# Fitting a minibinder to a Haloarchaeobius SRPBCC protein

A surface that mixes exposed hydrophobic side chains with arginines and open backbone groups poses a chemical problem: a binder must cover the oily parts while compensating for the water it strips from polar ones. This site on an SRPBCC domain-containing protein from Haloarchaeobius presented that mixture, mostly along strands and loops.

Target sequence: MNEVEAAIEIDAPVDVVWTVLTDFEQYSEWNPYITAASGAATEGSRVEIRLTAQGGRTIRLAPQLDTVIENEVLEWSAQYLAPRLFHERHTIELEPSDDAETRVVQRVSFTGISADQMFSEASIRDGIEAMNQALKERTESLVVL

Starting 83-residue minibinder: MSKQELVNKLLSLAEKKDESKFKEAVDLAPKLVKEVYGDKMTDSSFDNADDIMDYFRNSDDKEKVFKTLTKIAKEAKRVVEAQ

Folding the sequences together gives this model.
Amino acid sequence: MNEVEAAIEIDAPVDVVWTVLTDFEQYSEWNPYITAASGAATEGSRVEIRLTAQGGRTIRLAPQLDTVIENEVLEWSAQYLAPRLFHERHTIELEPSDDAETRVVQRVSFTGISADQMFSEASIRDGIEAMNQALKERTESLVVL
Amino acid sequence: MSKQELVNKLLSLAEKKDESKFKEAVDLAPKLVKEVYGDKMTDSSFDNADDIMDYFRNSDDKEKVFKTLTKIAKEAKRVVEAQ
């Protein structure tokens, strides 16, 4: 099982970061890795997303939200074709560093016989790092004095 | 075409790695997946199959795609033989 992790410190309160992460309809405005998303941020629901795959093409997923804990955890899992062909789990964890700062950790694991054709550890790392940086920029822009 | 015929055909095409048959091999894979796994796929998983195969069609590493198609066919063979 391949697992990739990326973390970032964001100068924004955790509830602001959470609001941006769970507003799926706005992903196309800021998110370079998950370029479109739709659905409700409700545990057990199925949402639709488009991911940037290796080589710049997007691939549709319909993940199920396995865990939604407000201001703490957003986690989903998805499969392509069939359970043994490709399975992805994506976890986003938020931890307030203080009242105005949030640490975001993203973890992606993937398995299956076709996994390395569309994604590599490097392509996934590049994607979640770009997402983290874009999330930082978006959320910090919302914190206006 | 039966499940076993689809498996045998894809396995043959993918193992030969004949680049003149590349498109035929890639186009066969979603048909095989639907026939073998269709009972267990969700609507969303099924909708994604064409995106994945289009990704394979446009790959600049055809040998890697042939290797992946061989794995798909072998897994499907295992499933069909267990039925």

All structures and effects on binding were computed, not measured. Changes refer to the binder, and each trial was compared with the parent sequence, the best design up to that point.

## Trial 1: Y37P, F56K

Y37P with F56K was predicted to bind worse, and the variant could not be placed reliably. Y37 had rested against target A82, and F56 against target S114 and Q117. Proline may have disrupted helix 2, or lysine may have been a poor substitute for the ring.

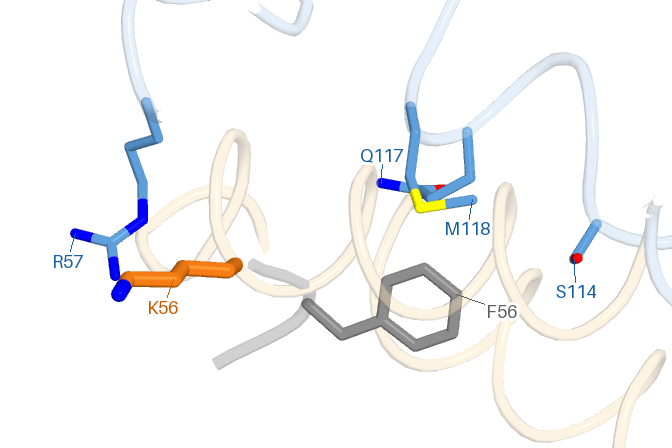
F56K is overlaid on the earlier pose, with the old side chain gray, the new one orange, and target R57, S114, Q117 and M118 blue. Only one of the repeated predictions is pictured each time, with dashes for its possible hydrogen bonds; the text goes by what most predictions agree on, which may be fewer bonds.

## Trial 2: D43E, S44P, D51F

Together, D43E, S44P and D51F in helix 3 were predicted to bind better and were kept. E43 gained a salt bridge to target R60, and P44 lay against target R60, L61 and A62, where serine had made little contact. F51 traded aspartate's polar bonds to target R60 for packing against target R57 and I59. Added nonpolar contact plausibly helped, though no single change could be credited.

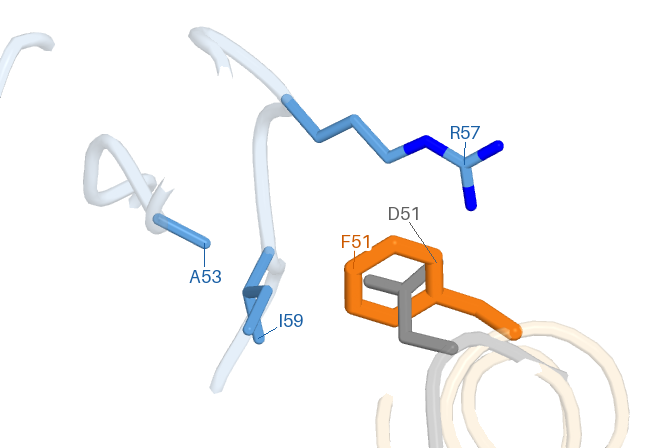
D51F is shown near target A53, R57 and I59, with the old binder overlaid on the new pose.

## Trial 3: Y37F

Y37F improved predicted binding and entered the parent sequence. Both rings touched target A82 and L85, so this nonpolar patch may have preferred one without a hydroxyl. Elsewhere, binder M41 gained contact with target L81, while binder E43 lost its salt bridge.

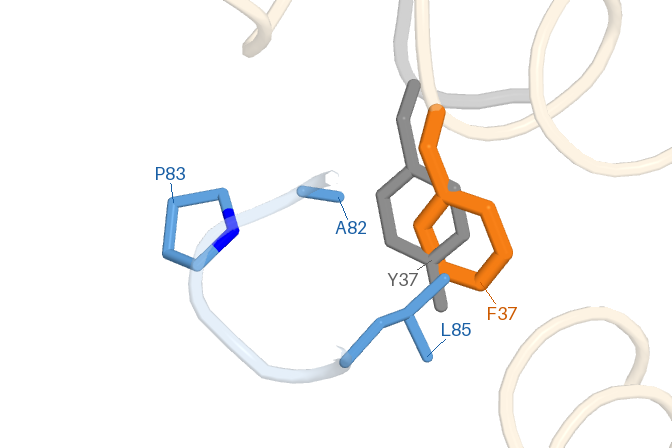
Y37F is shown beside target A82, P83 and L85.

## Trial 4: V33A, K71A

The V33A and K71A pair was predicted to bind far worse and gave no dependable pose. V33 had touched target L85, and K71 target I113. Shortening both probably removed useful hydrophobic cover, which even lysine supplies through its carbon chain.

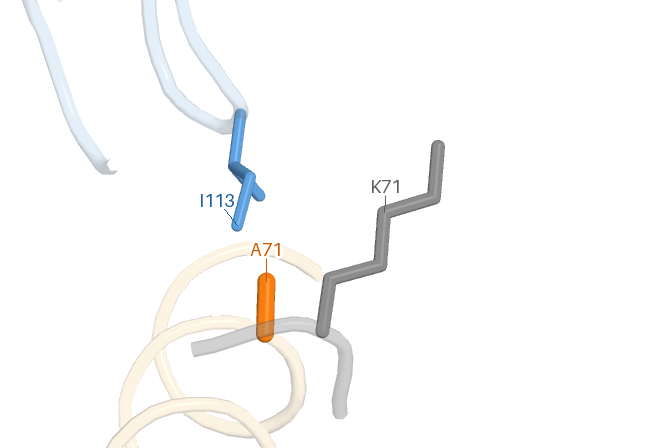
K71A appears next to target I113.

## Trial 5: S45A

With S45A, the design was predicted to bind better, and the change was carried forward. Alanine gave up serine's hydrogen bond to target Q79 but still fitted against target Q79 and L81. That bond may not have repaid the cost of taking a hydroxyl out of water.

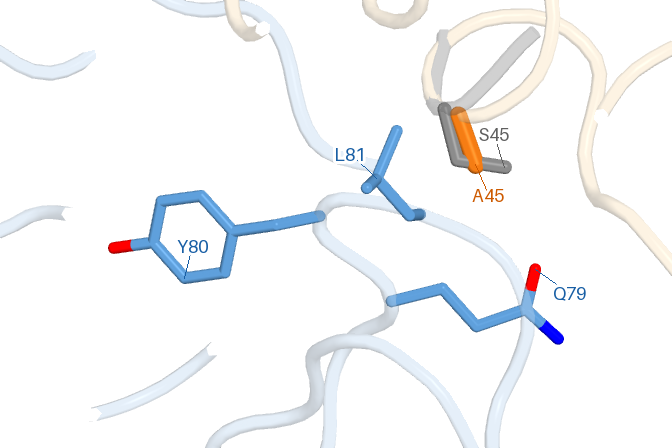
S45A is drawn with target Q79, Y80 and L81.

## Trial 6: K40E

K40E left predicted binding about the same, so the parent sequence stood. At the end of helix 2, glutamate kept the backbone hydrogen bond to target Q79, touched target A82 and P83, and formed a salt bridge with target R84. The contacts did not explain the lack of benefit.

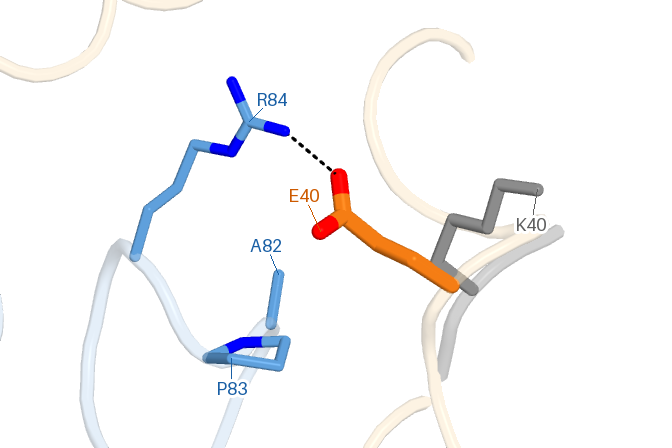
K40E is shown near target A82, P83 and R84.

## Trial 7: K40E, T42D

Combining K40E with T42D gave better predicted binding, and both were kept. E40 again paired with target R84. In the binder's loop, D42 lost threonine's contact with target A62, kept its backbone bond to target Q79 and gained a salt bridge to target R46. Since K40E alone had been neutral, T42D appeared to make the difference, at least alongside E40.

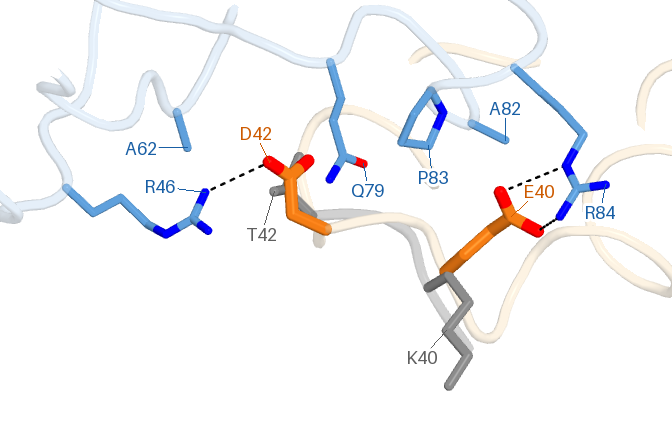
T42D and K40E appear with target R46, A62, Q79, A82, P83 and R84.

## Trial 8: M41S

M41S was predicted to bind far worse. Methionine had reached from the binder's loop to target L81 and A82, whereas serine offered only a hydrogen bond to the backbone of L81. This seemed a poor exchange for covering two hydrophobic residues.

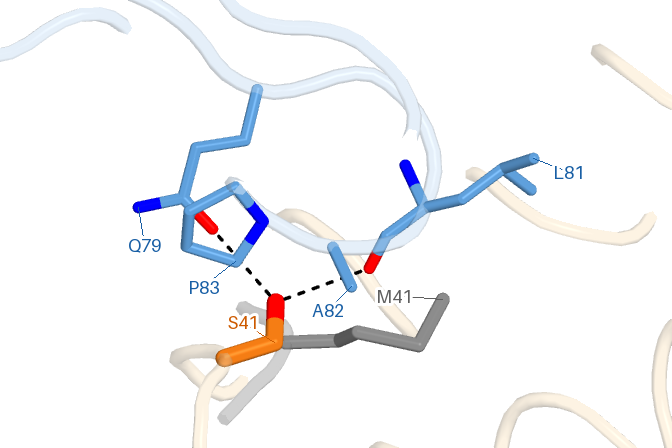
M41S is drawn beside target Q79, L81, A82 and P83.

## Trial 9: N48A, F56L

Predicted binding was far worse with N48A and F56L. N48 had touched target I59 and hydrogen-bonded to the backbone of target R60 and Y80; alanine merely touched Y80. L56 preserved contact with target Q117. The lost hydrogen bonds were the likelier cause, although the changes were not separated.

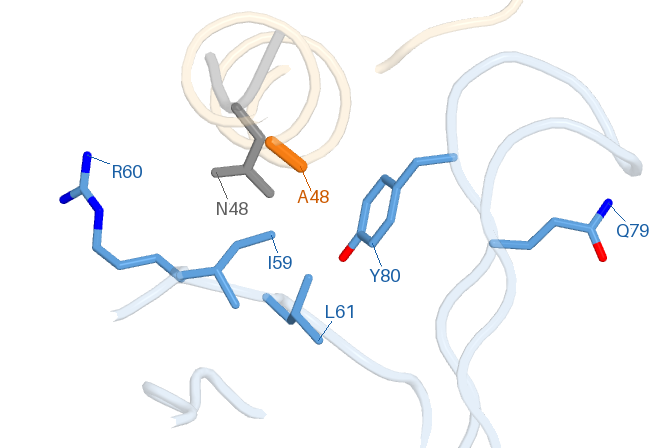
N48A is shown among target I59, R60, L61, Q79 and Y80.

## Trial 10: E40A

The E40A variant was predicted to bind worse. It regained a backbone bond to target Q79 but lost contact with target A82 and the salt bridge to target R84. Because lysine and glutamate had tied earlier, side-chain length may have mattered, or the charge may have helped only with binder D42 present.

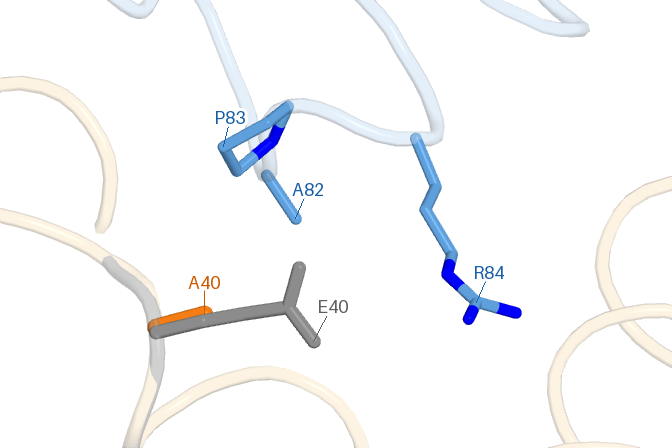
E40A appears beside target A82, P83 and R84.

## Trial 11: I72R, E75K

Introducing I72R and E75K made predicted binding far worse, leaving the binder's placement uncertain. I72 had touched target L85, and E75 had paired with target R84. Two new positive charges on helix 4 probably suited neither the leucine nor the arginine.

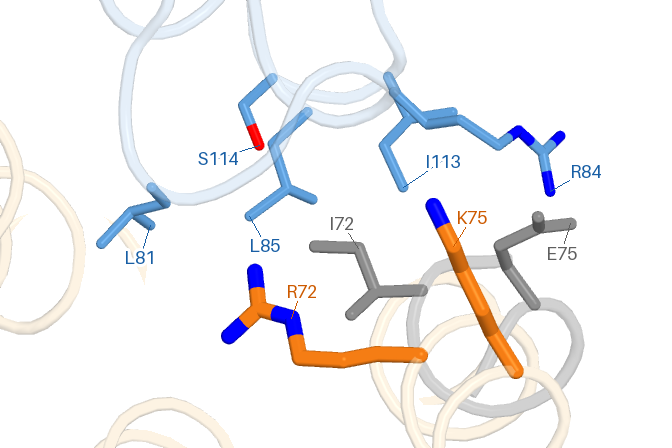
I72R and E75K are drawn with target L81, R84, L85, I113 and S114.

## Trial 12: A45D, F56Y

A45D plus F56Y was predicted to bind far worse. D45 added hydrogen bonds to target Q79 and the backbone of target L81, while the ring at binder position 56 moved from target Q117 to D116. Binder M41 lost its packing and binder D42 its salt bridge. Burying a charge where alanine had outperformed serine was plausibly costly, but tyrosine may have contributed.

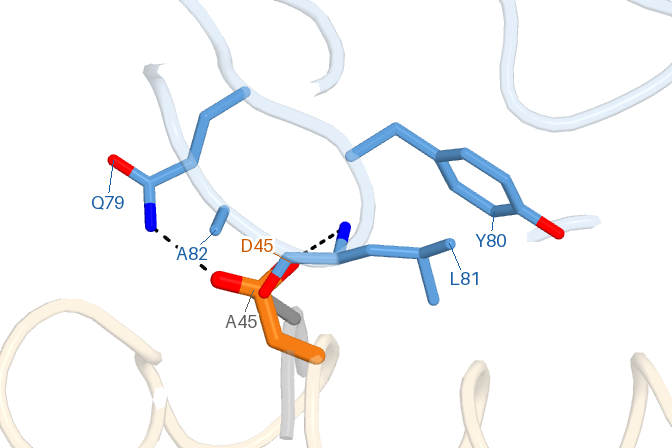
A45D is shown against target Q79, Y80, L81 and A82.

## Trial 13: K64A, A76G

The design carrying K64A and A76G was predicted to bind better and became the parent sequence. K64 had made packing contacts and hydrogen bonds with target D116 and Q117, whereas alanine only grazed Q117. Binder position 76, also in helix 4, had no consistent target contact before or after. These contacts did not account for the gain.

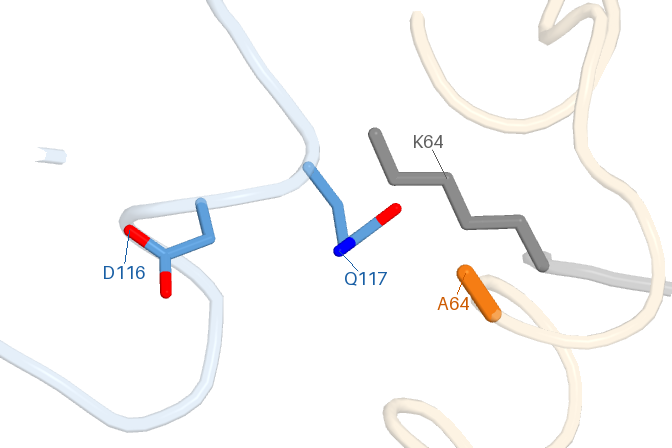
K64A appears near target D116 and Q117.

## Trial 14: D42S

With D42S, predicted binding became far worse. Serine retained the backbone hydrogen bond to target Q79 but lost the packing there and the salt bridge to target R46. Aspartate had now outperformed both threonine and serine, suggesting that its charge mattered.

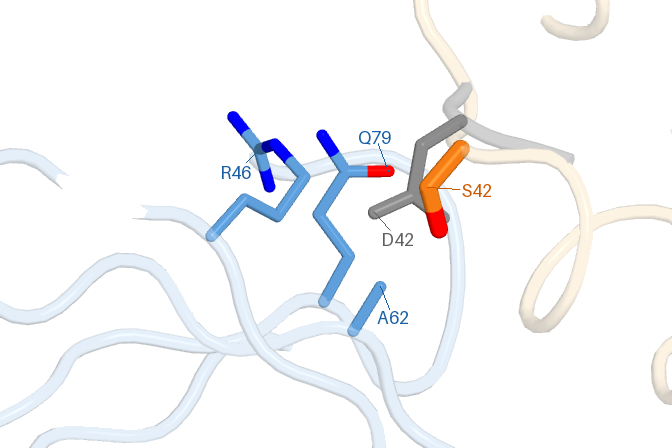
D42S is drawn with target R46, A62 and Q79.

## Trial 15: F37M, E40N, I72D

The combination of F37M, E40N and I72D was predicted to bind far worse, and no trustworthy complex emerged. It removed a ring covering target A82, R84 and L85, removed a charged partner of R84, and put an acid where isoleucine had skimmed target L85 and I113. Any of these could have hurt.

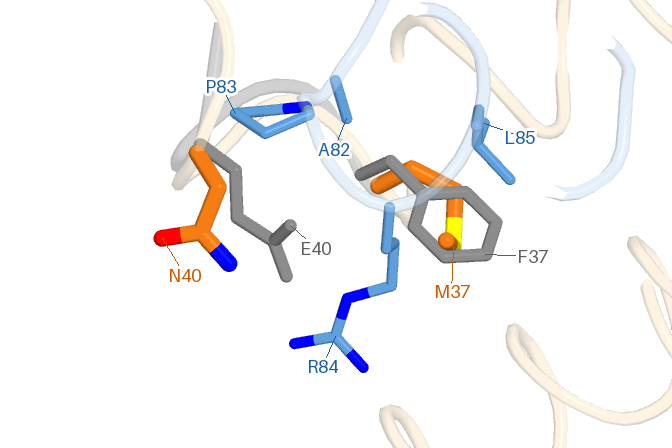
F37M and E40N are overlaid on the earlier pose beside target A82, P83, R84 and L85.

## Trial 16: D42P, F51A

D42P and F51A together gave far worse predicted binding. Proline, lacking both a charge and a backbone NH, lost the bonds to target R46 and Q79. Alanine scarcely reached target R57, where phenylalanine had covered both R57 and I59. The cost of each loss remained unresolved.

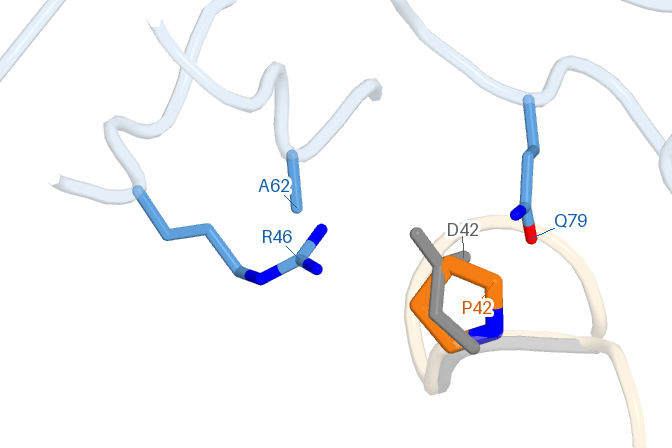
D42P is shown near target R46, A62 and Q79.

## Trial 17: E75K

E75K alone was predicted to bind far worse. Glutamate had paired with target R84 and leaned on target I113; lysine instead touched target P83. The binder shifted, and its E40 also lost the salt bridge to R84. Charge repulsion probably unsettled this side of the interface.

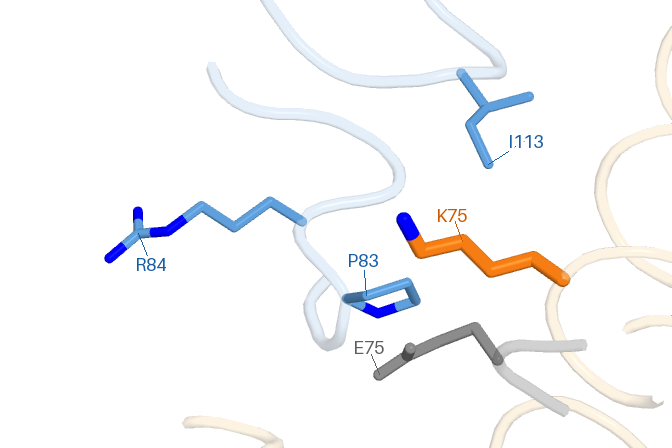
E75K appears with target P83, R84 and I113.

## Trial 18: P44A

Predicted binding was essentially unchanged by P44A, which was not adopted. Alanine retained contact with target R60 and L61 and lost it with target A62, suggesting that the proline ring was dispensable.

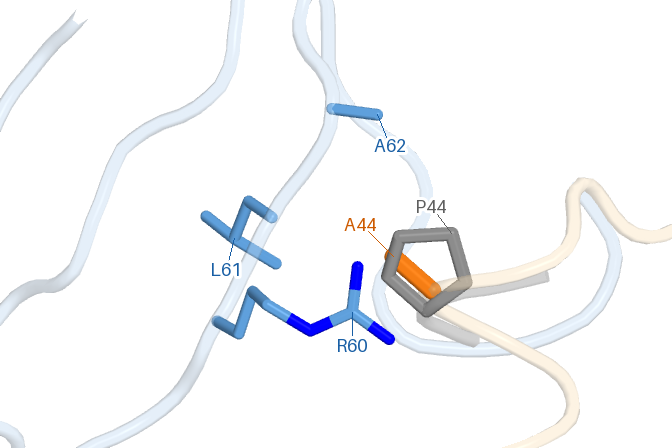
P44A is drawn beside target R60, L61 and A62.

## The best design and what the target favored

The best design came from trial 13 and was predicted to bind far better than the start, with a confidently modelled interface. It carried Y37F, K40E, T42D, D43E, S44P, S45A, D51F, K64A and A76G.

Final sequence: MSKQELVNKLLSLAEKKDESKFKEAVDLAPKLVKEVFGDEMDEPAFDNADFIMDYFRNSDDKEAVFKTLTKIAKEGKRVVEAQ

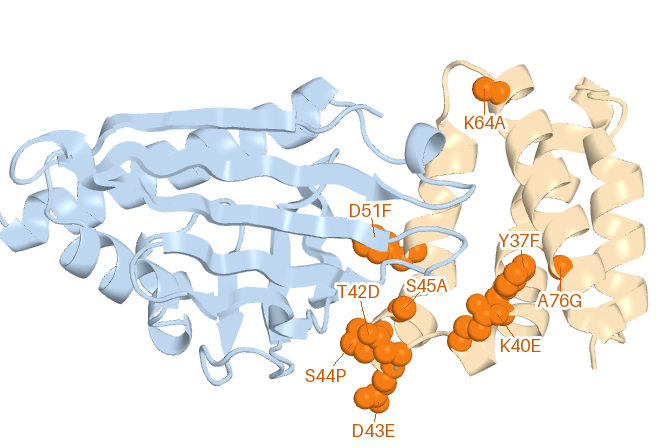
The final complex shows the target in pale blue and the binder in pale orange, with side chains that differ from the start as orange spheres.

The predictions favored nonpolar cover for the target loop bearing L81, A82 and L85: phenylalanine at binder position 37, methionine at 41 and alanine at 45. They also favored acids facing arginines, especially binder D42 opposite target R46 and binder E75 opposite target R84, with more conditional support for binder E40. Binder position 44 accepted proline or alanine.

Grouped changes gave less direct support for asparagine at binder position 48 against the target backbone, phenylalanine at 51 and 56, and side chains larger than alanine at 33 and 71. Binder I52, Y55 and T68 also packed broadly in the model but were never varied.

The predictions disfavored a positive charge at binder position 75, serine at 41, 42 or 45, and alanine at 40. They generally did not reward an added hydrogen bond that came at the expense of hydrophobic packing.